# Reading an antibody interface on an ABM domain-containing protein, one replacement at a time

The target is an ABM domain-containing protein from Chloroflexota; its sequence, which may be one domain of it, is: MYARVVTIYVKPGSMDEGINIYESSIVPAMKKQLGFKGTTLLANKDTNTALSISLWETEADMQAGEASGYLQTQFAKAAQLFTAPPANAHYEVAVQV

The starting binder, an antibody Fv with heavy (H:) and light (L:) chains, is: VH: EVQLVESGGGLVQPGRSLRLSCAASGFTFSKHPMHWVRQAPGKGLEWVSGISGTGGTTDYADSVKGRFTISRDNAKNSLYLQMNSLRAEDTALYYCAKISDNFLDLANYGAYWGQGTLVTVSS VL: DIQMTQSPSSLSASVGDRVTITCRASQSIYAILNWFQHKPGKAPKLLIYGAKWLQSGVPSRFSGSGSGTDFTLTISSLQPEDFATYYCQQTLDSTKLTFGQGTKLEIK

Predicted complex (target, then binder):
């Protein structure tokens, strides 16, 4: 099982708008992808930072979602809220409870 | 070190055909859309055609639709442009380009171009 | 299809000047816009991606702004090496691109 962790930096006061776009546009797109196992968005309004942690059955399934362009198009609706380029990192899930 | 090397340009008569090639290296070729972009003498950059990483989606500028065909061979890391029914206005320097469409992947973000291959369509 | 209109078509300026180039899209492209610098005999060079993010190795005197349909490239203090043609380019569809017609920046 693999995880994509995207660190997201938003304008002060824009976190709730970013969460709404994530829930309404990004989550439905991820749920349609082969091998999708779930996602969590963590939000810190004090630092204006969010973490998107998505889980995938295989490494190939995780990487295919980035290559499609569909998730980029949905995420682009939030890009005007960003104060820095997002950071994208890939992990193997070692422990999950 | 992304590298793109175009070839296949030359002098050709109107109505004839030419096939351009682009050899790609330094990245996972099959994961990235690729493009042909041209610049005619004294003119700006004009997008010609694009193809998805898998080759399943292709698009063309109106000026070349029905005459040009973009393709790729992911086993050979190669991009192609088949140009049929060439016209004088197709005279240009043709670039192979990798232009990132996913700014969320900073390790692979960028735009990379070859040096171009010159196509001259003249009697 | 998405049309990209740049303004001005050409611009004369002196070293040290602040230069502003605008780009207008025929429909919203959100923030999915690149700026390129192109010099004769060289491949185009990416300056700005995502409308506002500076590409690695590009001087900080370059900046971009805008979202939706209206975008701006700014050079805060023009240097001799900045005389070139500048293009905006949309990437909303990964297999369909559109360039603006270009802005030629010339020495005054």
């Amino acid at each position: 099982m693999y995880a994509r962790v995207v660190t997201i930096y938003v304008k002060p006061g824009s976190m709730d708008e970013g969460i709404n776009i994530y829930e309404s546009s990004i989550v439905p797109a991820m749920k349609k992808q082969l091998g999708f196992k779930g996602t969590t968005l963590l939000a810190n309004k004090d630092t204006n930072t969010a973490l998107s942690i998505s889980l995938w059955e295989t490494e190939a399934d995780m990487q295919a979602g980035e290559a499609s362009g569909y998730l980029q198009t949905q995420f682009a609706k939030a890009a005007q809220l960003f104060t820095a380029p997002p950071a994208n990192a890939h992990y193997e899930v070692a422990v999950q409870v | 070190e992304v590298q793109l090397v175009e070839s296949g340009g030359g002098l050709v008569q109107p109505g004839r055909s030419l096939r351009l090639s682009c050899a790609a290296s330094g990245f996972t070729f099959s994961k990235h859309p690729m493009h042909w972009v041209r610049q005619a003498p004294g003119k700006g950059l004009e997008w010609v055609s694009g193809i998805s990483g898998t080759g399943g989606t292709t698009d063309y500028a109106d000026s070349v639709k029905g005459r040009f065909t973009i393709s790729r061979d992911n086993a050979k890391n190669s991009l192609y442009l088949q140009m049929n029914s060439l016209r004088a206005e197709d005279t240009a320097l043709y670039y192979c380009a990798k232009i990132s469409d996913n700014f969320l992947d900073l390790a692979n973000y960028g735009a990379y171009w070859g040096q171009g291959t010159l196509v001259t369509v003249s009697s | 299809d998405i049309q990209m209109t740049q303004s001005p078509s050409s611009l004369s300026a002196s070293v040290g000047d602040r230069v502003t180039i605008t780009c207008r899209a025929s429909q919203s492209i959100y923030a999915i816009l690149n700026w390129f610098q192109h010099k004769p005999g060289k491949a185009p060079k990416l300056l700005i991606y995502g409308a506002k993010w500076l590409q690695s190795g590009v001087p900080s005197r370059f900046s971009g702004s805008g979202s939706g349909t209206d975008f701006t490239l700014t050079i805060s203090s023009l240097q001799p090496e900045d005389f070139a043609t500048y293009y905006c380019q949309q990437t909303l569809d990964s297999t369909k691109l559109t360039f603006g017609q270009g802005t030629k920046l010339e020495i005054k």

Every structure and ranking here is computed, not measured in an assay, so whether any of these designs really binds is unknown. Binder residues carry the prefix H: or L: and are counted sequentially along each chain.

## L:Y30N

L:Y30 sits in CDR-L1. What happens when its large aromatic side chain gives way to the small, polar one of asparagine?

The variant ranks far worse, so the baseline remains the starting design. There, L:Y30 packs against target residues A76 and K77. In the variant, the model cannot place L:N30 with any confidence. Asparagine is smaller and has no ring, so it probably cannot cover the same surface in this setting.

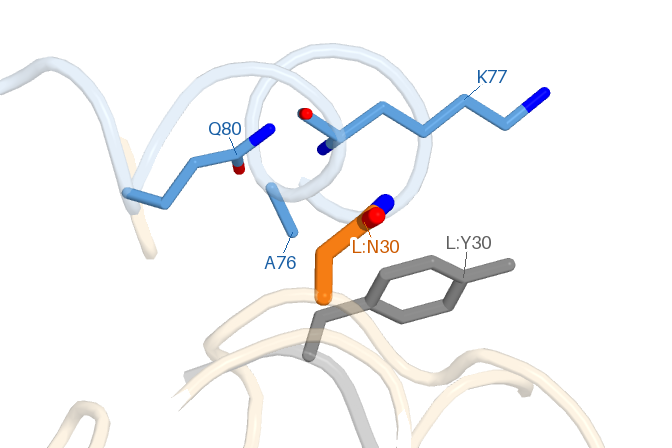
L:Y30N near target residues A76, K77 and Q80, with the old side chain in gray, the new one in orange and the target in blue. Here and below, any dashes link polar atoms that lie close in one sampled model; the text follows the consensus of the predictions, so the two can differ.

## L:Y30N + L:I32M

Now take the same asparagine and add a second replacement in the same loop, L:I32M, which swaps a branched hydrophobic side chain for a longer, more flexible one. Does the pair fare any differently against the baseline?

It also ranks far worse, and neither replacement is kept. In the baseline, L:I32 packs on target A76, beside the contacts made by L:Y30. In the variant, neither new side chain has a dependable position. Methionine is still hydrophobic, so its chemistry alone does not account for the loss, and the pair cannot say how L:I32M would behave without L:Y30N.

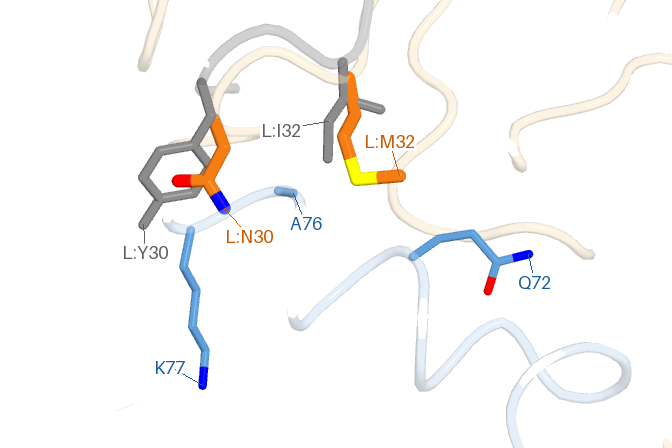
L:Y30N and L:I32M near target residues Q72, A76 and K77.

## H:D105F + L:L92D

This variant changes both chains. In CDR-H3, H:D105F trades an acid for an aromatic ring; in CDR-L3, L:L92D trades a hydrophobic side chain for an acid. What does the exchange do?

The variant ranks worse, and the baseline stands. H:D105 begins close to target E66, which carries the same negative charge, so removing the acid might have seemed helpful. L:L92 makes only slight contact with target T73. After the change, neither residue is confidently placed. The two replacements arrive together, so the blame cannot be divided, but relieving that one charge clash is evidently not enough to improve the pair.

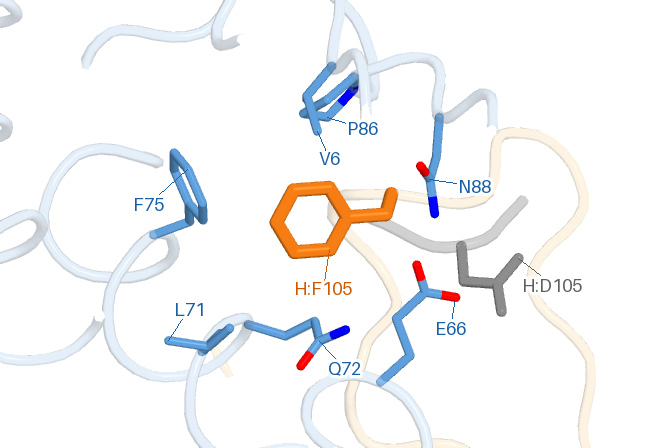
H:D105F near target residues including E66, L71, Q72, F75 and N88.

## L:I32S + L:K52T

Two light-chain residues shrink here: L:I32S in CDR-L1 puts a small polar group where a hydrophobic one was, and L:K52T in CDR-L2 removes a long, positively charged side chain. Can the interface absorb both?

It ranks far worse, and both replacements are dropped. In the baseline, L:I32 packs on target A76, while the side chain of L:K52 hydrogen-bonds to the backbone of target F82. The model finds no trustworthy arrangement for either substitute. Both new side chains are shorter than the old ones, which may leave them unable to reach the same partners, though the separate costs remain unknown.

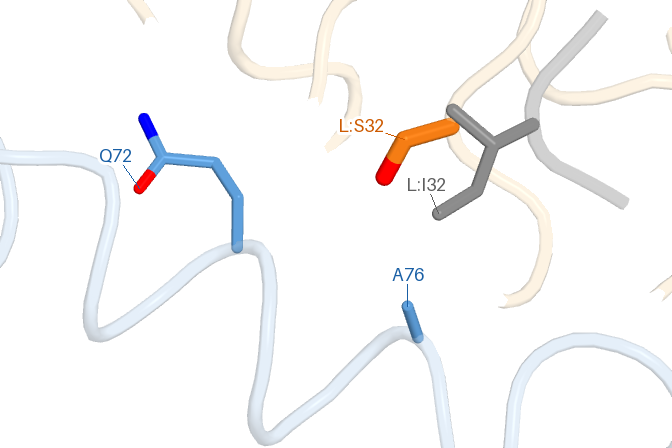
L:I32S near target residues Q72 and A76.

## H:L104M + L:L92Y

What if two hydrophobic leucines are exchanged for side chains of different shape: a flexible methionine at H:104 in CDR-H3, and an aromatic tyrosine at L:92 in CDR-L3?

The variant ranks far better. Both replacements are carried forward, and this design becomes the baseline. H:L104 had packed on target F75 and P86; H:M104 packs on R4, E66, L71 and F75, and its backbone hydrogen-bonds to Q72. L:Y92 now packs on T73, which the leucine only grazed.

The neighbors shift too. H:N102 gains hydrogen bonds to target E66 and Q72, and the backbone of H:F103 gains one to Q72, while H:D101 loses its own backbone bond there. A long, flexible methionine plausibly suits this mostly hydrophobic patch, but the pair shares the credit.

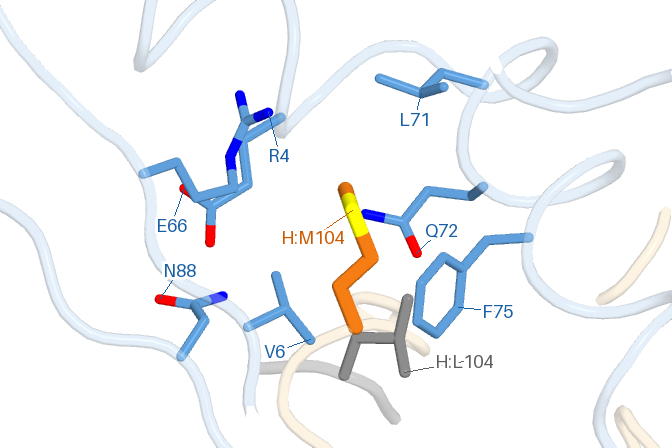
H:L104M near target residues including R4, E66, L71, Q72 and F75.

## L:I32M + L:Y49F

Methionine returns to L:32, this time with L:Y30 left in place and with L:Y49F, a framework replacement that removes a hydroxyl group but keeps the ring. How does this pair compare with the new baseline?

It ranks better, so both replacements join the baseline. L:I32 had packed on target A76 alone; L:M32 packs on Q72, T73 and A76. Methionine's greater length likely helps it span these neighbors. L:Y49 made only a light contact with target P85, and L:F49 makes no steady one, so the visible gain is at L:32. Even so, the two were not tested apart.

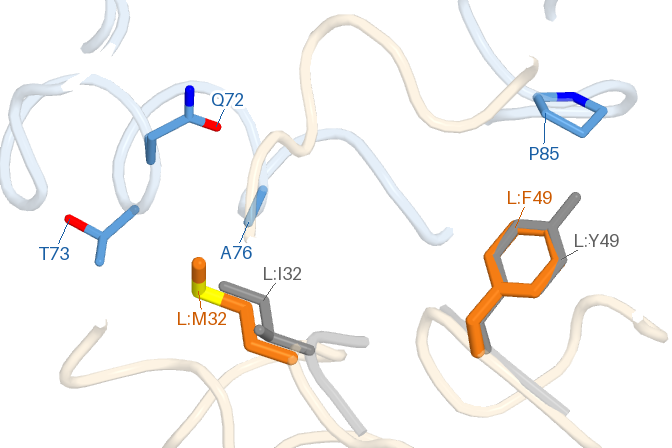
L:I32M and L:Y49F near target residues Q72, T73, A76 and P85.

## H:D105N

Asparagine is almost the same size as aspartate but has no negative charge. Is that close enough at H:105?

The variant ranks far worse, and the aspartate stays. In the current baseline, the side chain of H:D105 hydrogen-bonds to the backbone of target N88 and packs on that residue. H:N105 only brushes P86, A87 and N88. H:N102 also loses its packing on E66 and its hydrogen bonds to E66 and Q72. New packing by H:F103 on F82 and by L:F49 on P85 does not make up the difference. Since size barely changes, the lost charge is the likeliest cause.

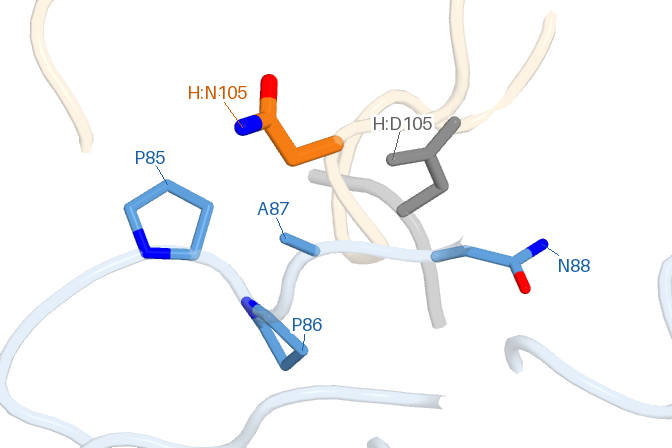
H:D105N near target residues P85, P86, A87 and N88.

## H:N102S + L:Y30N

Next, H:N102S shortens a polar side chain in CDR-H3, while L:Y30N again places asparagine in CDR-L1. What becomes of the baseline's contacts?

The variant ranks far worse, and neither replacement is retained. H:N102 had hydrogen-bonded to target E66 and Q72 and packed on E66; L:Y30 had packed on A76 and K77. Neither newcomer settles into a position the model trusts. Serine is polar but shorter, so it may not reach both partners of H:N102. The result belongs to the pair, however.

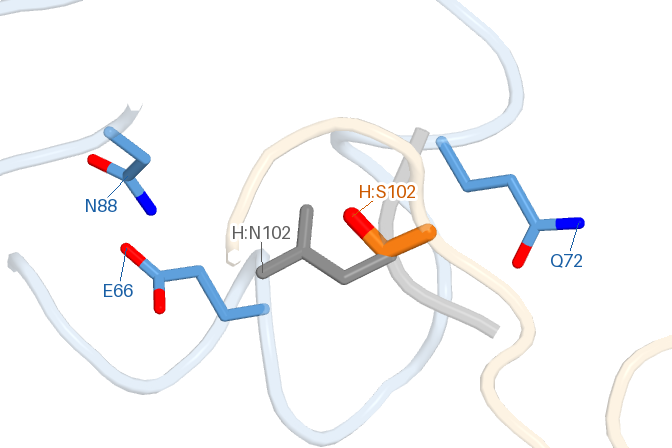
H:N102S near target residues E66, Q72 and N88.

## H:D105L

Back to H:105, where leucine would bring a hydrophobic side chain of moderate size. Could greasy contact replace a polar one?

This variant ranks far worse, leaving the baseline unchanged. The aspartate's hydrogen bond to the backbone of target N88, and its packing there, have no confident counterpart in the variant. Leucine's side chain cannot form a hydrogen bond, which probably matters at this spot.

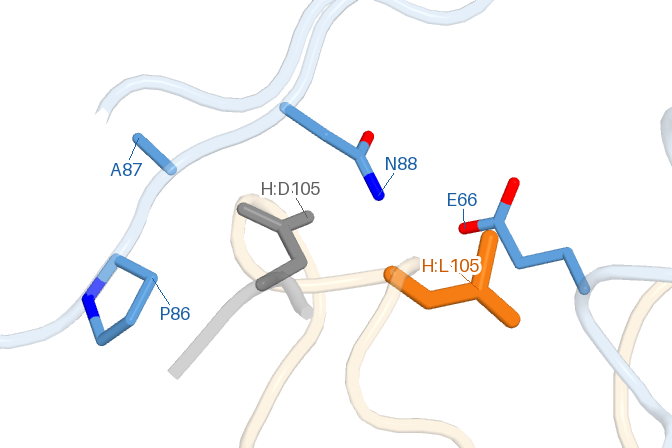
H:D105L, laid onto the earlier design's pose, near target residues E66, P86, A87 and N88.

## H:D105Y

Tyrosine is larger, but unlike leucine it can form hydrogen bonds through its side chain. Does that make it a workable substitute at H:105?

It ranks far worse as well, and H:D105 remains. Once again, the contacts with target N88 have no reliable replacement. Tyrosine offers polarity without aspartate's negative charge and is much bulkier, and either difference could be responsible.

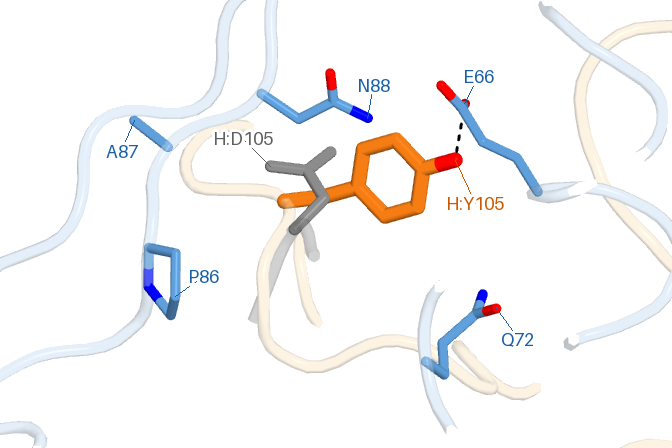
H:D105Y near target residues including E66, Q72, P86, A87 and N88.

## H:A107M + L:Y30S

Here a small CDR-H3 residue grows through H:A107M, while a large CDR-L1 residue shrinks through L:Y30S. Where does the balance fall?

The variant ranks level with the baseline, so neither replacement is adopted. H:M107 keeps what H:A107 had: a backbone-to-backbone hydrogen bond with target P86 and packing on A87. L:S30 keeps the packing on A76 but loses K77, and H:F103 additionally packs on F75. The largely preserved contacts fit the unchanged ranking, although two opposing effects could also cancel out.

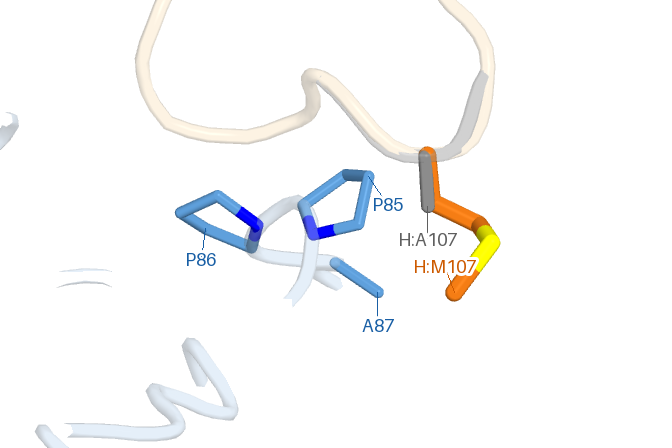
H:A107M near target residues P85, P86 and A87.

## H:D101T

H:D101 lies at the edge of the contact area in CDR-H3. What does exchanging its acid for a neutral threonine do?

The variant ranks better, and H:T101 enters the baseline. The contacts offer little explanation: aspartate and threonine alike only graze target Q72. The benefit may lie in something the contact list does not show, so the improvement is best taken as a predicted result without a clear cause.

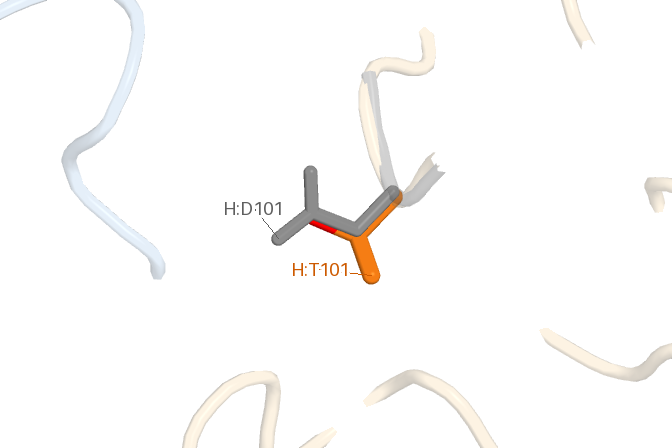
H:D101T, with no target residue close enough to be drawn.

## H:A107L + L:Y92E

At H:107, leucine now takes the place of alanine, while L:Y92E exchanges an aromatic ring in CDR-L3 for a negatively charged side chain. Do these positions keep their hold on the target?

They do not: the variant ranks far worse, and the baseline keeps H:A107 and L:Y92. The first had a backbone-to-backbone hydrogen bond with target P86 and packing on A87; the second packed on T73. Neither replacement holds a steady contact. Glutamate lacks the ring that packed on T73, which may contribute, but the pair does not reveal which replacement does the greater harm.

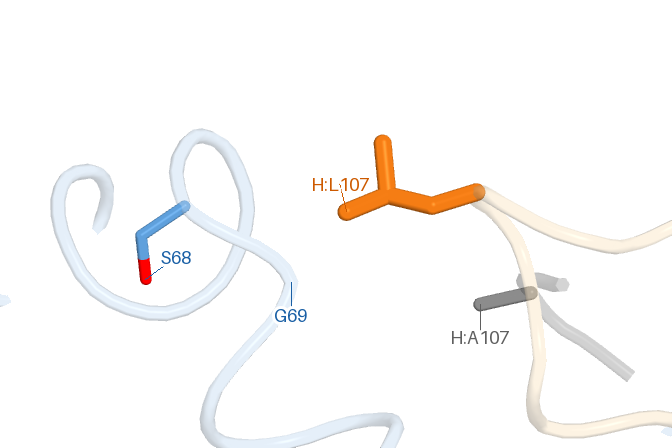
H:A107L, with the old binder laid onto the new pose, near target residues S68 and G69.

## H:F103L + H:D105S

Two CDR-H3 residues become smaller: H:F103L loses an aromatic ring but stays hydrophobic, and H:D105S loses its charge but stays polar. Is the retained character sufficient?

The variant ranks far worse, and both replacements are set aside. H:F103 had packed on target A76 and A79, with a backbone hydrogen bond to Q72; H:L103 makes only light contact with F75, A79 and P86. H:S105 loses the hydrogen bond to the backbone of N88 and merely grazes E66 and N88.

Nearby, H:N102 exchanges its bonds to E66 and Q72 for one to the backbone of E66 and packing on Q72. H:M104 no longer packs on R4, while L:F49 gains packing on P85. The smaller side chains probably fill less of the interface, but their effects cannot be separated.

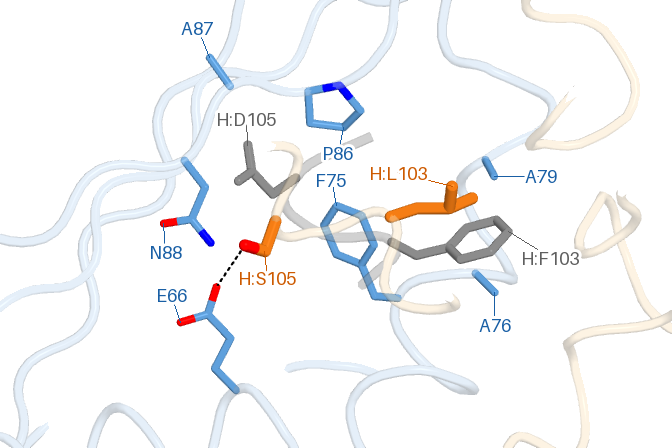
H:F103L and H:D105S near target residues including E66, F75, A76, A79 and N88.

## H:G110N + L:Y30N

Asparagine appears at L:30 once more, now joined by H:G110N, which gives a side chain to a glycine late in CDR-H3. What does this combination do in the present baseline?

It ranks better, and both replacements are carried forward. L:Y30 had packed on target T73 and K77. L:N30 instead packs on A76, and its side chain hydrogen-bonds to the backbone of T73. Asparagine's polarity makes that exchange possible. H:110 has no steady target contact before or after, so its part is unclear. L:Y30N fared badly in earlier settings, which suggests that its value depends on the surrounding design, on H:G110N, or on both.

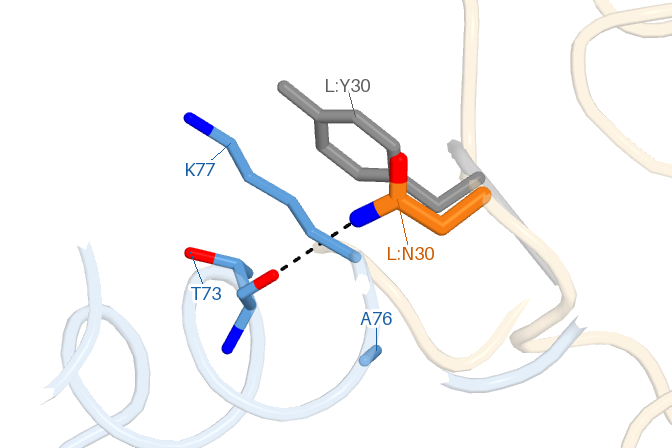
L:Y30N near target residues T73, A76 and K77.

## The resulting design

This last variant is the overall best, and it ranks far better than the starting design. It carries H:L104M, L:L92Y, L:I32M, L:Y49F, H:D101T, H:G110N and L:Y30N.

The final sequence is: VH: EVQLVESGGGLVQPGRSLRLSCAASGFTFSKHPMHWVRQAPGKGLEWVSGISGTGGTTDYADSVKGRFTISRDNAKNSLYLQMNSLRAEDTALYYCAKISTNFMDLANYNAYWGQGTLVTVSS VL: DIQMTQSPSSLSASVGDRVTITCRASQSINAMLNWFQHKPGKAPKLLIFGAKWLQSGVPSRFSGSGSGTDFTLTISSLQPEDFATYYCQQTYDSTKLTFGQGTKLEIK

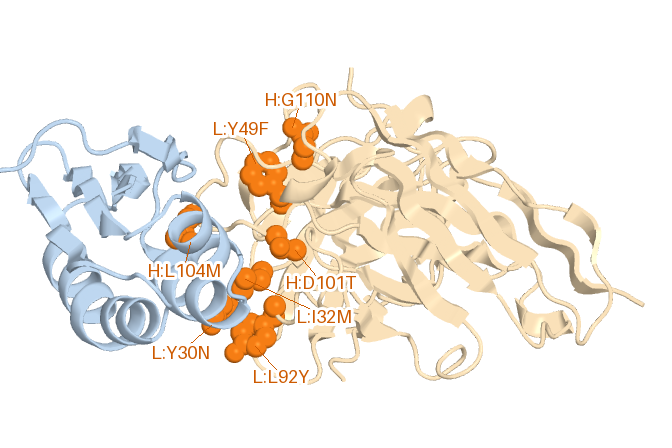
The whole final complex, with the target in pale blue, the binder in pale orange and the side chains that differ from the start as orange spheres.

## What this target wants from a binder

The predictions favor a CDR-H3 that mixes polar anchors with hydrophobic packing. The clearest preference is for aspartate at H:105, facing target N88: asparagine, leucine and tyrosine each rank far worse on their own, and phenylalanine and serine do no better within pairs. Neither matching its size nor keeping some polarity is enough.

Around it, the modelled interface uses asparagine at H:102 for target E66 and Q72, phenylalanine at H:103 for A76 and A79, and methionine at H:104 for R4, E66, L71 and F75. Support for these three comes from paired replacements, so it is less certain. H:L106 and H:A107 line P85, P86 and A87. Methionine seems tolerable at H:107, while leucine was tried only in a failing pair.

On the light chain, the predictions favor a long hydrophobic side chain at L:32, near Q72, T73 and A76, and an aromatic one at L:92, against T73. L:K52 and L:W53 hold the loop from F82 to P85. L:30 depends on context: tyrosine serves well in several baselines, and asparagine only in the final one.

What to avoid, then, is replacing H:D105, and probably placing an acid at L:92, since both attempts ranked lower, though each had a partner. Treat H:D101T and H:G110N as useful in context but unexplained, because neither gains a target contact that would account for its benefit.